The target is an ArnR1-like winged helix-turn-helix domain-containing protein from Pyrobaculum, and the sequence used here may represent a single domain of it. The binding site spans neighbouring strands, their adjoining loops and nearby helices.

Target sequence: MIDVKDLASRITVADVAVLAVLFAYGGELAEGDLLYHVSKLGYDAELRYLWELKLVEFDAGYWRLTRRGVELLEAVDDVMKLFDRAKIRERIKAKK

The binder is an antibody Fv, and its starting sequences are: VH: EVQLQQSGAELVKPGASVKLSCTASGFSISDSLIHWVKQRPEQGLEWIGRIDVFTGIARYDPKFQGKATITADTSSNSAYLQVSSLTSEDTAVYYCARHVDSLNALAYWGQGTSVTVSS VL: DIQMTQTTSSLSASLGDRVTISCRASQDIGRYLNWYQQKPDGTVKLLIYYASNLQSGVPSRFSGSGSGTDYSLTISNLEQEDVATYFCQQSQKYPLTFGGGTKLEIK

A model of the two together, with the target as the first chain:
Amino acid sequence: MIDVKDLASRITVADVAVLAVLFAYGGELAEGDLLYHVSKLGYDAELRYLWELKLVEFDAGYWRLTRRGVELLEAVDDVMKLFDRAKIRERIKAKK
Amino acid sequence: EVQLQQSGAELVKPGASVKLSCTASGFSISDSLIHWVKQRPEQGLEWIGRIDVFTGIARYDPKFQGKATITADTSSNSAYLQVSSLTSEDTAVYYCARHVDSLNALAYWGQGTSVTVSS
Amino acid sequence: DIQMTQTTSSLSASLGDRVTISCRASQDIGRYLNWYQQKPDGTVKLLIYYASNLQSGVPSRFSGSGSGTDYSLTISNLEQEDVATYFCQQSQKYPLTFGGGTKLEIK
């Protein structure tokens, strides 16, 4: 199984949105509801790809967030917490 | 080796409740879906419901909603089925089973627990 | 709910025979169809998943086929240990449902 951090280079923001929607709804949604909420965010995601990566599982008409999917969301969140956007912009200006 | 070991046979009175256990060995249930299946004497298999142990979400056949309660306890590596307000229609063998992929194939079954409801 | 029908409730065959057990769904189930064997002692085993995939450890004399609403399980070269009741089960949507079973006996 590929490490969760390596998986981050293989997915898009739309893929993260799918995982985040599932997380927000307790980890499981009917396919129609999942796709509806993801589309409301402005994304068109490939559920089969996320399934192949074992980030989600198909379950009799429902899509479930896996532990791997949660680990990916946590890695994304951990990365975002390392950023202080004001400090990053200050560092970029200082380099120039 | 993957195994599901179920609790022993139950003889219970109408109106009571029973709680059946299903303990896993050879794997952790923390990432599993555990299903429960009923079989009345000389009858076929009937799906009761399942719990996703990771999310804690249980789903039931509507016929068992309010009758059956499925729970799990990761510290004991066990899932449970509680059947309430017992009647003669609840006399059956109850199986737990583990699903291992997104195809909802019940790859591993417990040995079954016989429940007899008699006055 | 998706109704699963196994019209043959019991089947008698001889050792070495090829037998075919049929299963029909009330609607298209997209090959989300599994087959189980229940021995007389109550032991249940998965044989076939996703219509045609052989579960690990199951003899190759078992095979599954079908699509849409019509599915079958085939047992070639029937052996005494194959005496059991066979159930189909759909996993296309909840509630999961089983066929009524086909009891196989050796004559």

Heavy-chain and light-chain residues carry the prefixes H: and L:, while target residues have none. Numbering is sequential along each chain and follows no antibody convention. The site includes the acidic E28, E57 and D59, the basic K54, R64 and R67, and the aromatic W51, F58 and Y62.

All structures and outcomes here come from prediction, not from measurements of affinity. Each step is compared with the parent sequence, the best design up to that point.

## Step 1: H:33

Substituting L to H at position H:33, in CDR-H1, makes the modelled interaction weaker. The leucine rests against R64 on a target strand, whereas the histidine variant cannot be placed on the target with confidence. A polar ring may fit this space less well than an aliphatic side chain, although no reliable pose is available to show it. The parent sequence is retained.

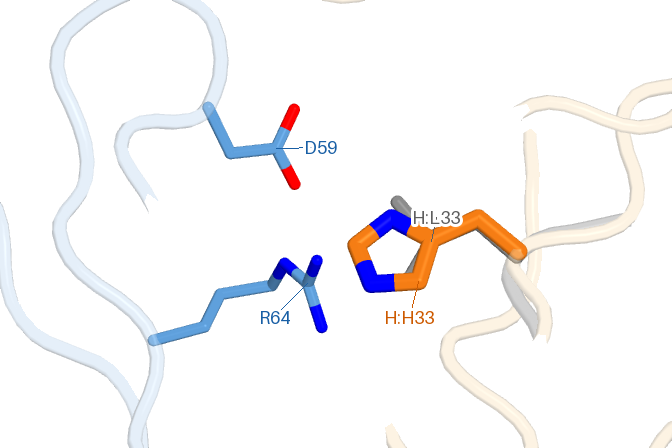
L to H at H:33 near D59 and R64, with the variant laid onto the parent's pose; in the close-ups, old side chains are gray, new ones orange and target residues blue. These views use one predicted model apiece and draw its polar contacts as dashes; some don't hold up in repeat predictions, and the text doesn't count them.

## Step 2: H:55

T to H at position H:55, in CDR-H2, gives a predicted gain. The threonine only grazes G26, G27 and L65. Histidine lies against G27 and L65 and hydrogen-bonds to their backbones. Its longer reach and its ring nitrogens probably suit this patch, where glycines leave the main chain accessible. The variant becomes the parent sequence.

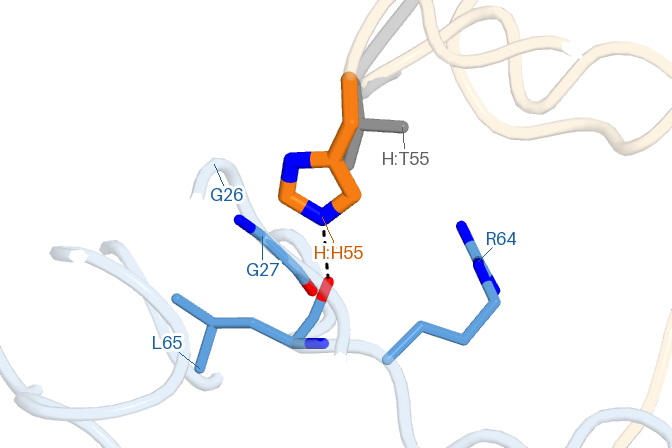
T to H at H:55, with G26, G27, R64 and L65.

## Step 3: L:92

With Q to S at position L:92, in CDR-L3, the predicted interaction is essentially unchanged. Both residues hydrogen-bond to G61 from backbone to backbone, which may explain why the side chain matters little. Elsewhere, H:S102 loses its hydrogen bond to the F58 backbone without an evident overall cost. The parent keeps its glutamine.

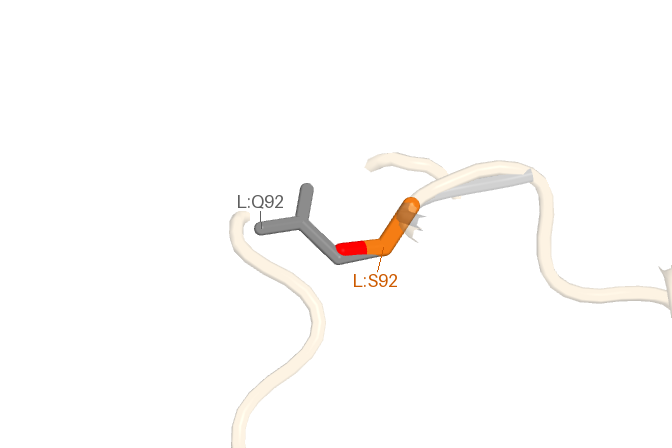
Q to S at L:92, with no target residue close enough to be drawn.

## Step 4: H:99

A predicted loss follows H to G at position H:99, in CDR-H3. The histidine makes only marginal contact with D59, and glycine has no persistent contact with the target. H:N104 gains a hydrogen bond to D59, while H:D31 no longer lies against R67. These changes do not clearly explain the result; the histidine may help to hold the surrounding loops in shape. The substitution is discarded.

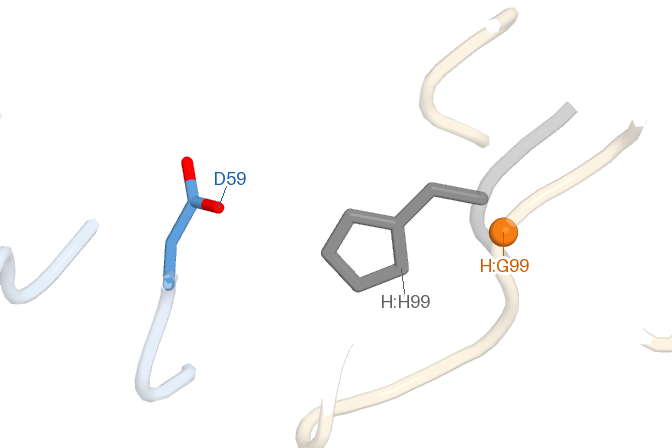
H to G at H:99, beside D59.

## Step 5: H:59

After R to N at position H:59, in CDR-H2, the design is far less likely to bind, by the model. The arginine forms a salt bridge with E28 and both leans on and hydrogen-bonds to Y62. The asparagine variant yields no reliable binding pose. A short, neutral side chain presumably cannot replace the reach and charge that serve these target residues together. Arginine stays.

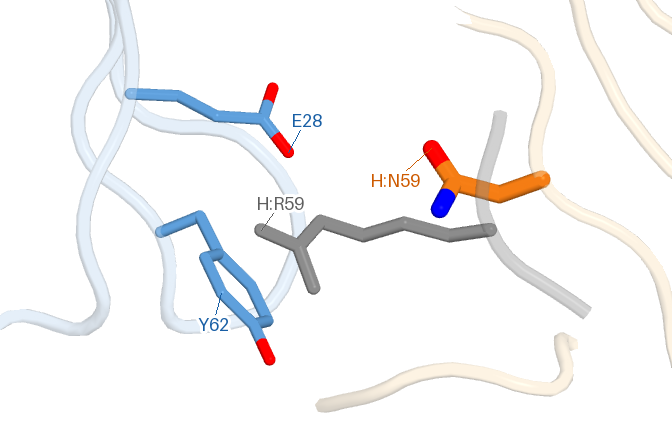
R to N at H:59, with E28 and Y62.

## Step 6: H:54

The modelled interaction gets weaker with F to I at position H:54, in CDR-H2. Phenylalanine covers R67 and V70 on a target helix, but isoleucine reaches only R67. H:S30 gains a backbone hydrogen bond to R67, and H:S102 loses its bond to the F58 backbone. The broad aromatic ring appears to cover this helical surface better than a smaller, branched side chain. The parent sequence stands.

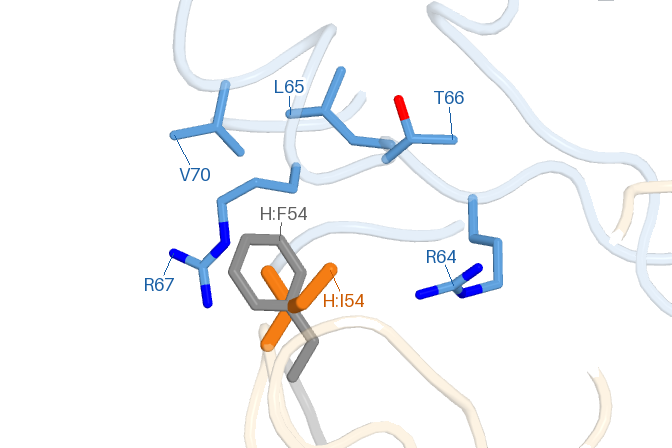
F to I at H:54, with R64, L65, T66, R67 and V70.

## Step 7: H:52 and L:32

Combining D to E at position H:52, in CDR-H2, with Y to S at position L:32, in CDR-L1, produces a predicted loss. The aspartate forms a salt bridge with R64 despite sitting near the like-charged E28. Glutamate touches R64 but does not keep that bridge. In the light chain, serine gives up the tyrosine's contact with F58.

Packing of H:D31 against R67 and of H:S102 against W51 also disappears, as does the hydrogen bond from H:S102 to F58. Either substitution could be responsible, and neither is carried forward.

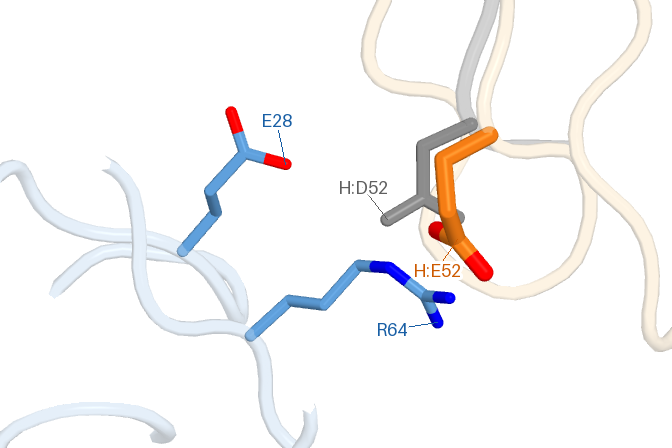
D to E at H:52, with E28 and R64.

## Step 8: H:102 and H:104

S to E at position H:102 and N to Q at position H:104, both in CDR-H3, together make the modelled interaction stronger. The serine contacts W51 and hydrogen-bonds to it and to the F58 backbone; glutamate instead forms a salt bridge with K54. In this parent, the asparagine only brushes D59 and A60, whereas the longer glutamine lies against F58 and bonds to its backbone.

The neighbouring H:D101 now hydrogen-bonds to W51 and presses against the like-charged E57. The loop thus appears to add a charge pair while passing the serine's roles to other residues. The gain cannot be assigned to either substitution alone, and both enter the parent sequence.

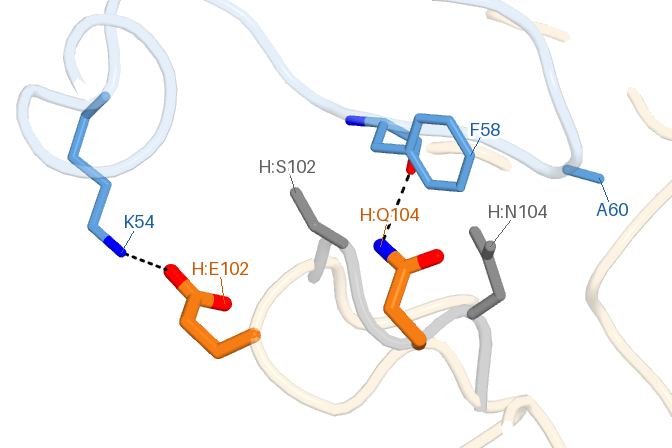
S to E at H:102 and N to Q at H:104, with K54, F58 and A60, and with the old binder laid onto the new pose.

## Step 9: H:59

R to S at position H:59 leaves the design less likely to bind, by the model. The arginine's salt bridge with E28 and its hydrogen bond and packing with Y62 are lost, and serine makes no lasting target contact. Together with step 5, this suggests that a small polar residue cannot stand in for a long cationic one here. The parent is unchanged.

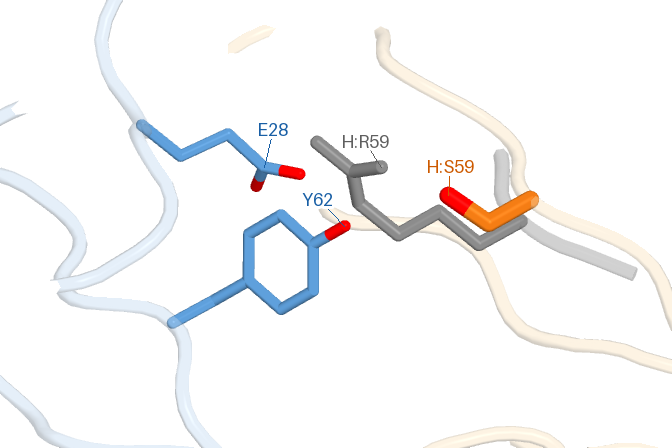
R to S at H:59, with E28 and Y62.

## Step 10: H:52

For D to F at position H:52, the outcome is a predicted loss. Phenylalanine removes the close approach of like charges at E28, but it exchanges the salt bridge with R64 for simple packing. H:D101 picks up a salt bridge with R64, and H:H99 settles against D59. However, H:R50 loses its bridge to D59, and packing is lost between H:H55 and L65 and between L:Y32 and F58.

The compact aspartate seems to fit this charged cluster well enough to offset its proximity to E28, which is also consistent with step 7. It is retained.

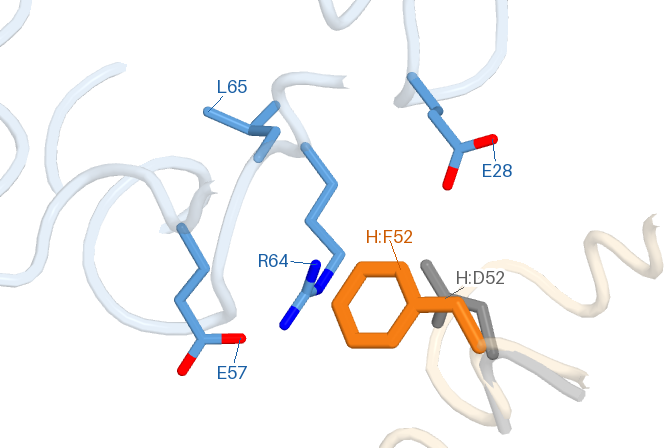
D to F at H:52, with E28, E57, R64 and L65.

## Step 11: H:99

The modelled interaction becomes much weaker on changing H to N at position H:99. The histidine has only slight contact with F58 and D59, and asparagine has none that persists. The wider changes are more extensive: H:L33 leaves D59, H:F54 leaves T66, and H:R50 comes near the like-charged R64. The hydrogen bond to W51 passes from H:D101 to H:E102, and H:S30 gains a backbone bond to R67.

As with glycine, direct contacts explain little, so the histidine may act mainly by supporting its neighbours. It remains in the parent.

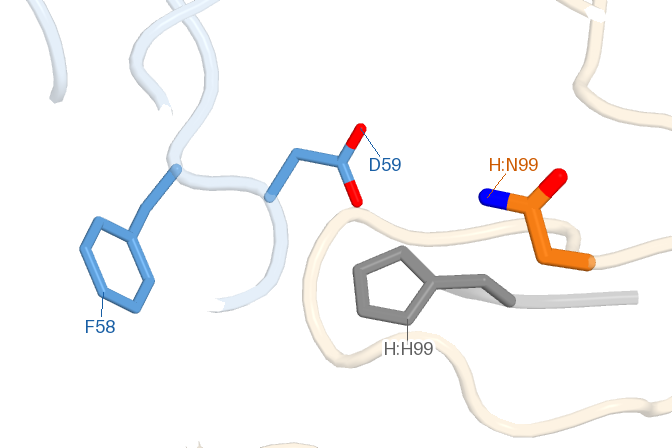
H to N at H:99, with F58 and D59.

## Step 12: H:50 and H:102

R to K at position H:50, in CDR-H2, paired with E to Y at position H:102, lowers the predicted likelihood of binding. Arginine forms salt bridges with both E28 and D59, whereas lysine, lacking the broad guanidinium group, keeps only D59. Tyrosine trades the glutamate's salt bridge with K54 for contact with F58.

H:L33 also loses contact with D59, H:I57 loses contact with E28, and H:R59 no longer hydrogen-bonds to Y62. Reduced charge pairing is a plausible cause, but the two substitutions are not tested separately. Neither is kept.

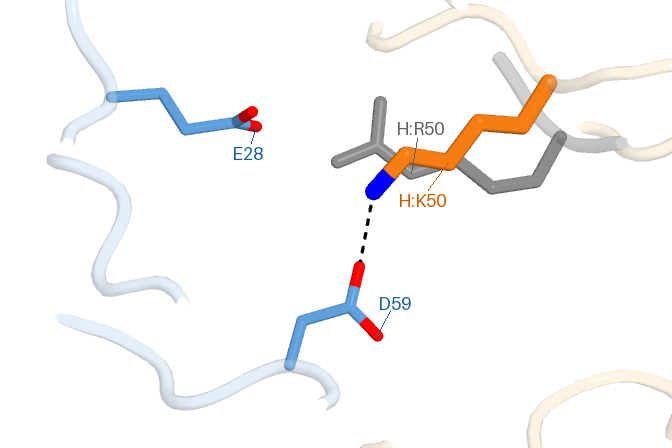
R to K at H:50, with E28 and D59.

## Step 13: H:101

Changing D to N at position H:101, in CDR-H3, strengthens the modelled interaction. The aspartate hydrogen-bonds to W51 and the F58 backbone, but holds a negative charge against E57. Asparagine preserves those bonds and the contact with E57 while removing the charge. Packing against W51 shifts from this position to H:Q104. Relief of repulsion with almost no change in shape is the likely explanation. This variant becomes the parent sequence.

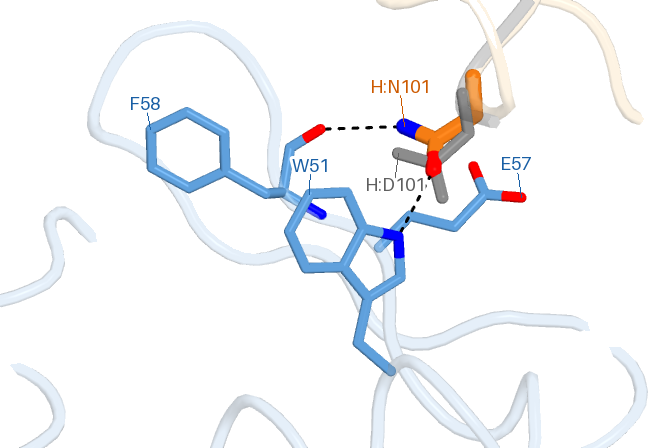
D to N at H:101, with W51, E57 and F58.

## Step 14: H:30

S to A at position H:30, in CDR-H1, brings neither a predicted gain nor a predicted loss. Both residues sit at the edge of the interface and only skim R67, so the serine hydroxyl appears to contribute little. The parent keeps serine.

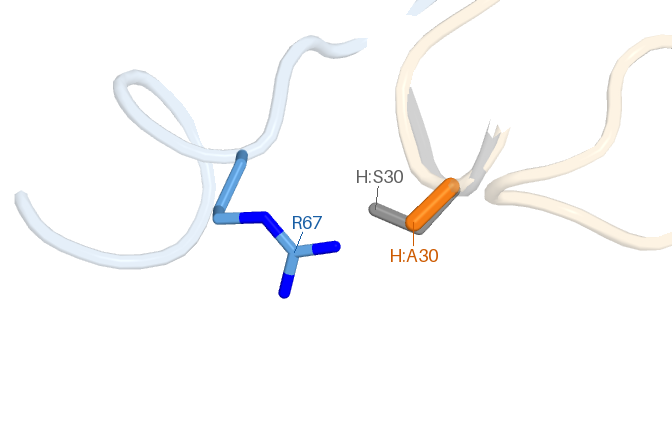
S to A at H:30, beside R67.

## Step 15: H:33

A large predicted loss accompanies L to P at position H:33. In this parent, leucine lies against both D59 and R64, while proline scarcely reaches R64. H:R50 comes close to the like-charged R64, and H:H55 shifts its packing from L65 to R64. H:D31 also loses packing with R67, and H:N101 loses its hydrogen bond to W51. Proline probably fills the space poorly, and its constrained backbone may add to the disturbance. Leucine is retained.

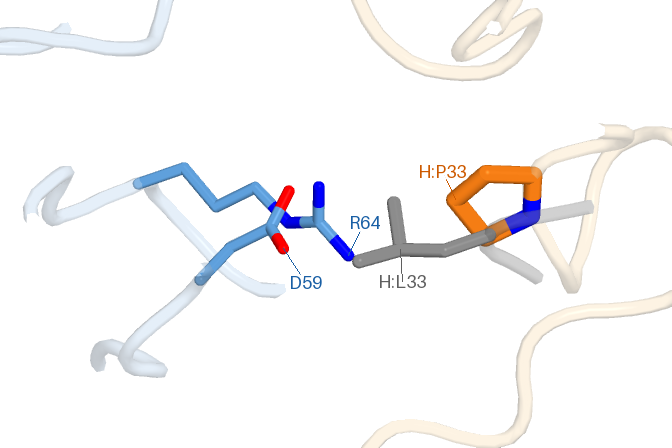
L to P at H:33, with D59 and R64.

## Step 16: H:33

With L to V at position H:33, the design is much less likely to bind, by the model. The shorter valine loses the leucine's contact with D59 and hardly meets R64. H:R50 again approaches R64, and H:H55 loses its hydrogen bond to the G27 backbone. Taken with histidine and proline, this suggests that the position depends on leucine's particular length and shape, since hydrophobicity alone is insufficient. The substitution is discarded.

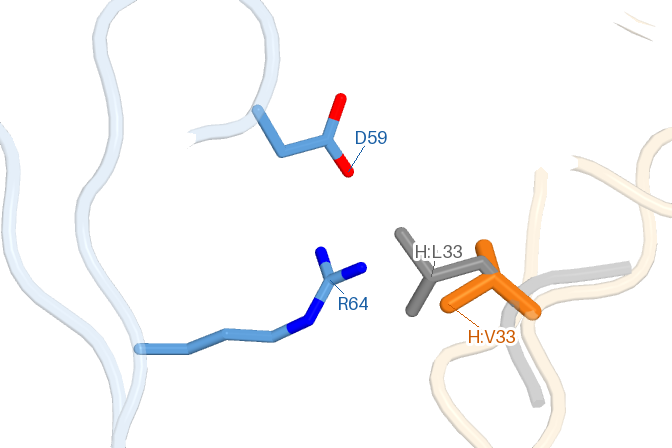
L to V at H:33, with D59 and R64.

## Final design and preferences of the site

The best design is the one from step 13. It carries T to H at position H:55, D to N at position H:101, S to E at position H:102 and N to Q at position H:104. Its modelled interaction is much stronger than that of the starting design, and its interface is predicted with confidence.

Final sequences: VH: EVQLQQSGAELVKPGASVKLSCTASGFSISDSLIHWVKQRPEQGLEWIGRIDVFHGIARYDPKFQGKATITADTSSNSAYLQVSSLTSEDTAVYYCARHVNELQALAYWGQGTSVTVSS VL: DIQMTQTTSSLSASLGDRVTISCRASQDIGRYLNWYQQKPDGTVKLLIYYASNLQSGVPSRFSGSGSGTDYSLTISNLEQEDVATYFCQQSQKYPLTFGGGTKLEIK

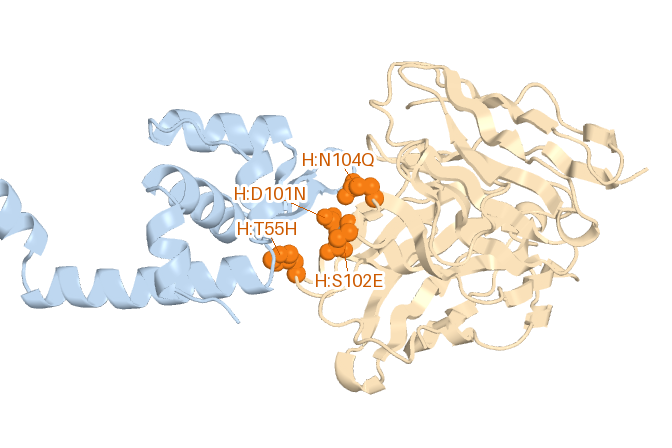
The whole final complex, with the target in pale blue, the binder in pale orange and side chains that differ from the start as orange spheres.

The predictions favor a charged core in CDR-H2, with H:R59 reaching E28 and Y62 and the short acidic H:D52 pairing with R64. H:R50 bridges E28 and D59, although it is changed only alongside another position. Around this core, the model prefers leucine at H:33 against D59 and R64, an aromatic ring at H:54 over R67 and V70, and histidine at H:55 for the backbones of G27 and L65.

In CDR-H3, the predictions favor histidine at H:99 and a neutral amide at H:101 beside E57. They also favor the combination of glutamate at H:102 for K54 and glutamine at H:104 for W51 and F58. H:D31 pairs with R67 and L:Y94 contacts D59, A60 and Y62, but neither is varied, and the contact of L:Y32 with F58 is not tested alone. H:30 and L:92 tolerate the smaller residues tried.

The predictions argue against shortening H:R59, replacing H:L33 or H:H99, shrinking H:F54, putting a bulky neutral residue at H:52, or placing a negative charge against E57.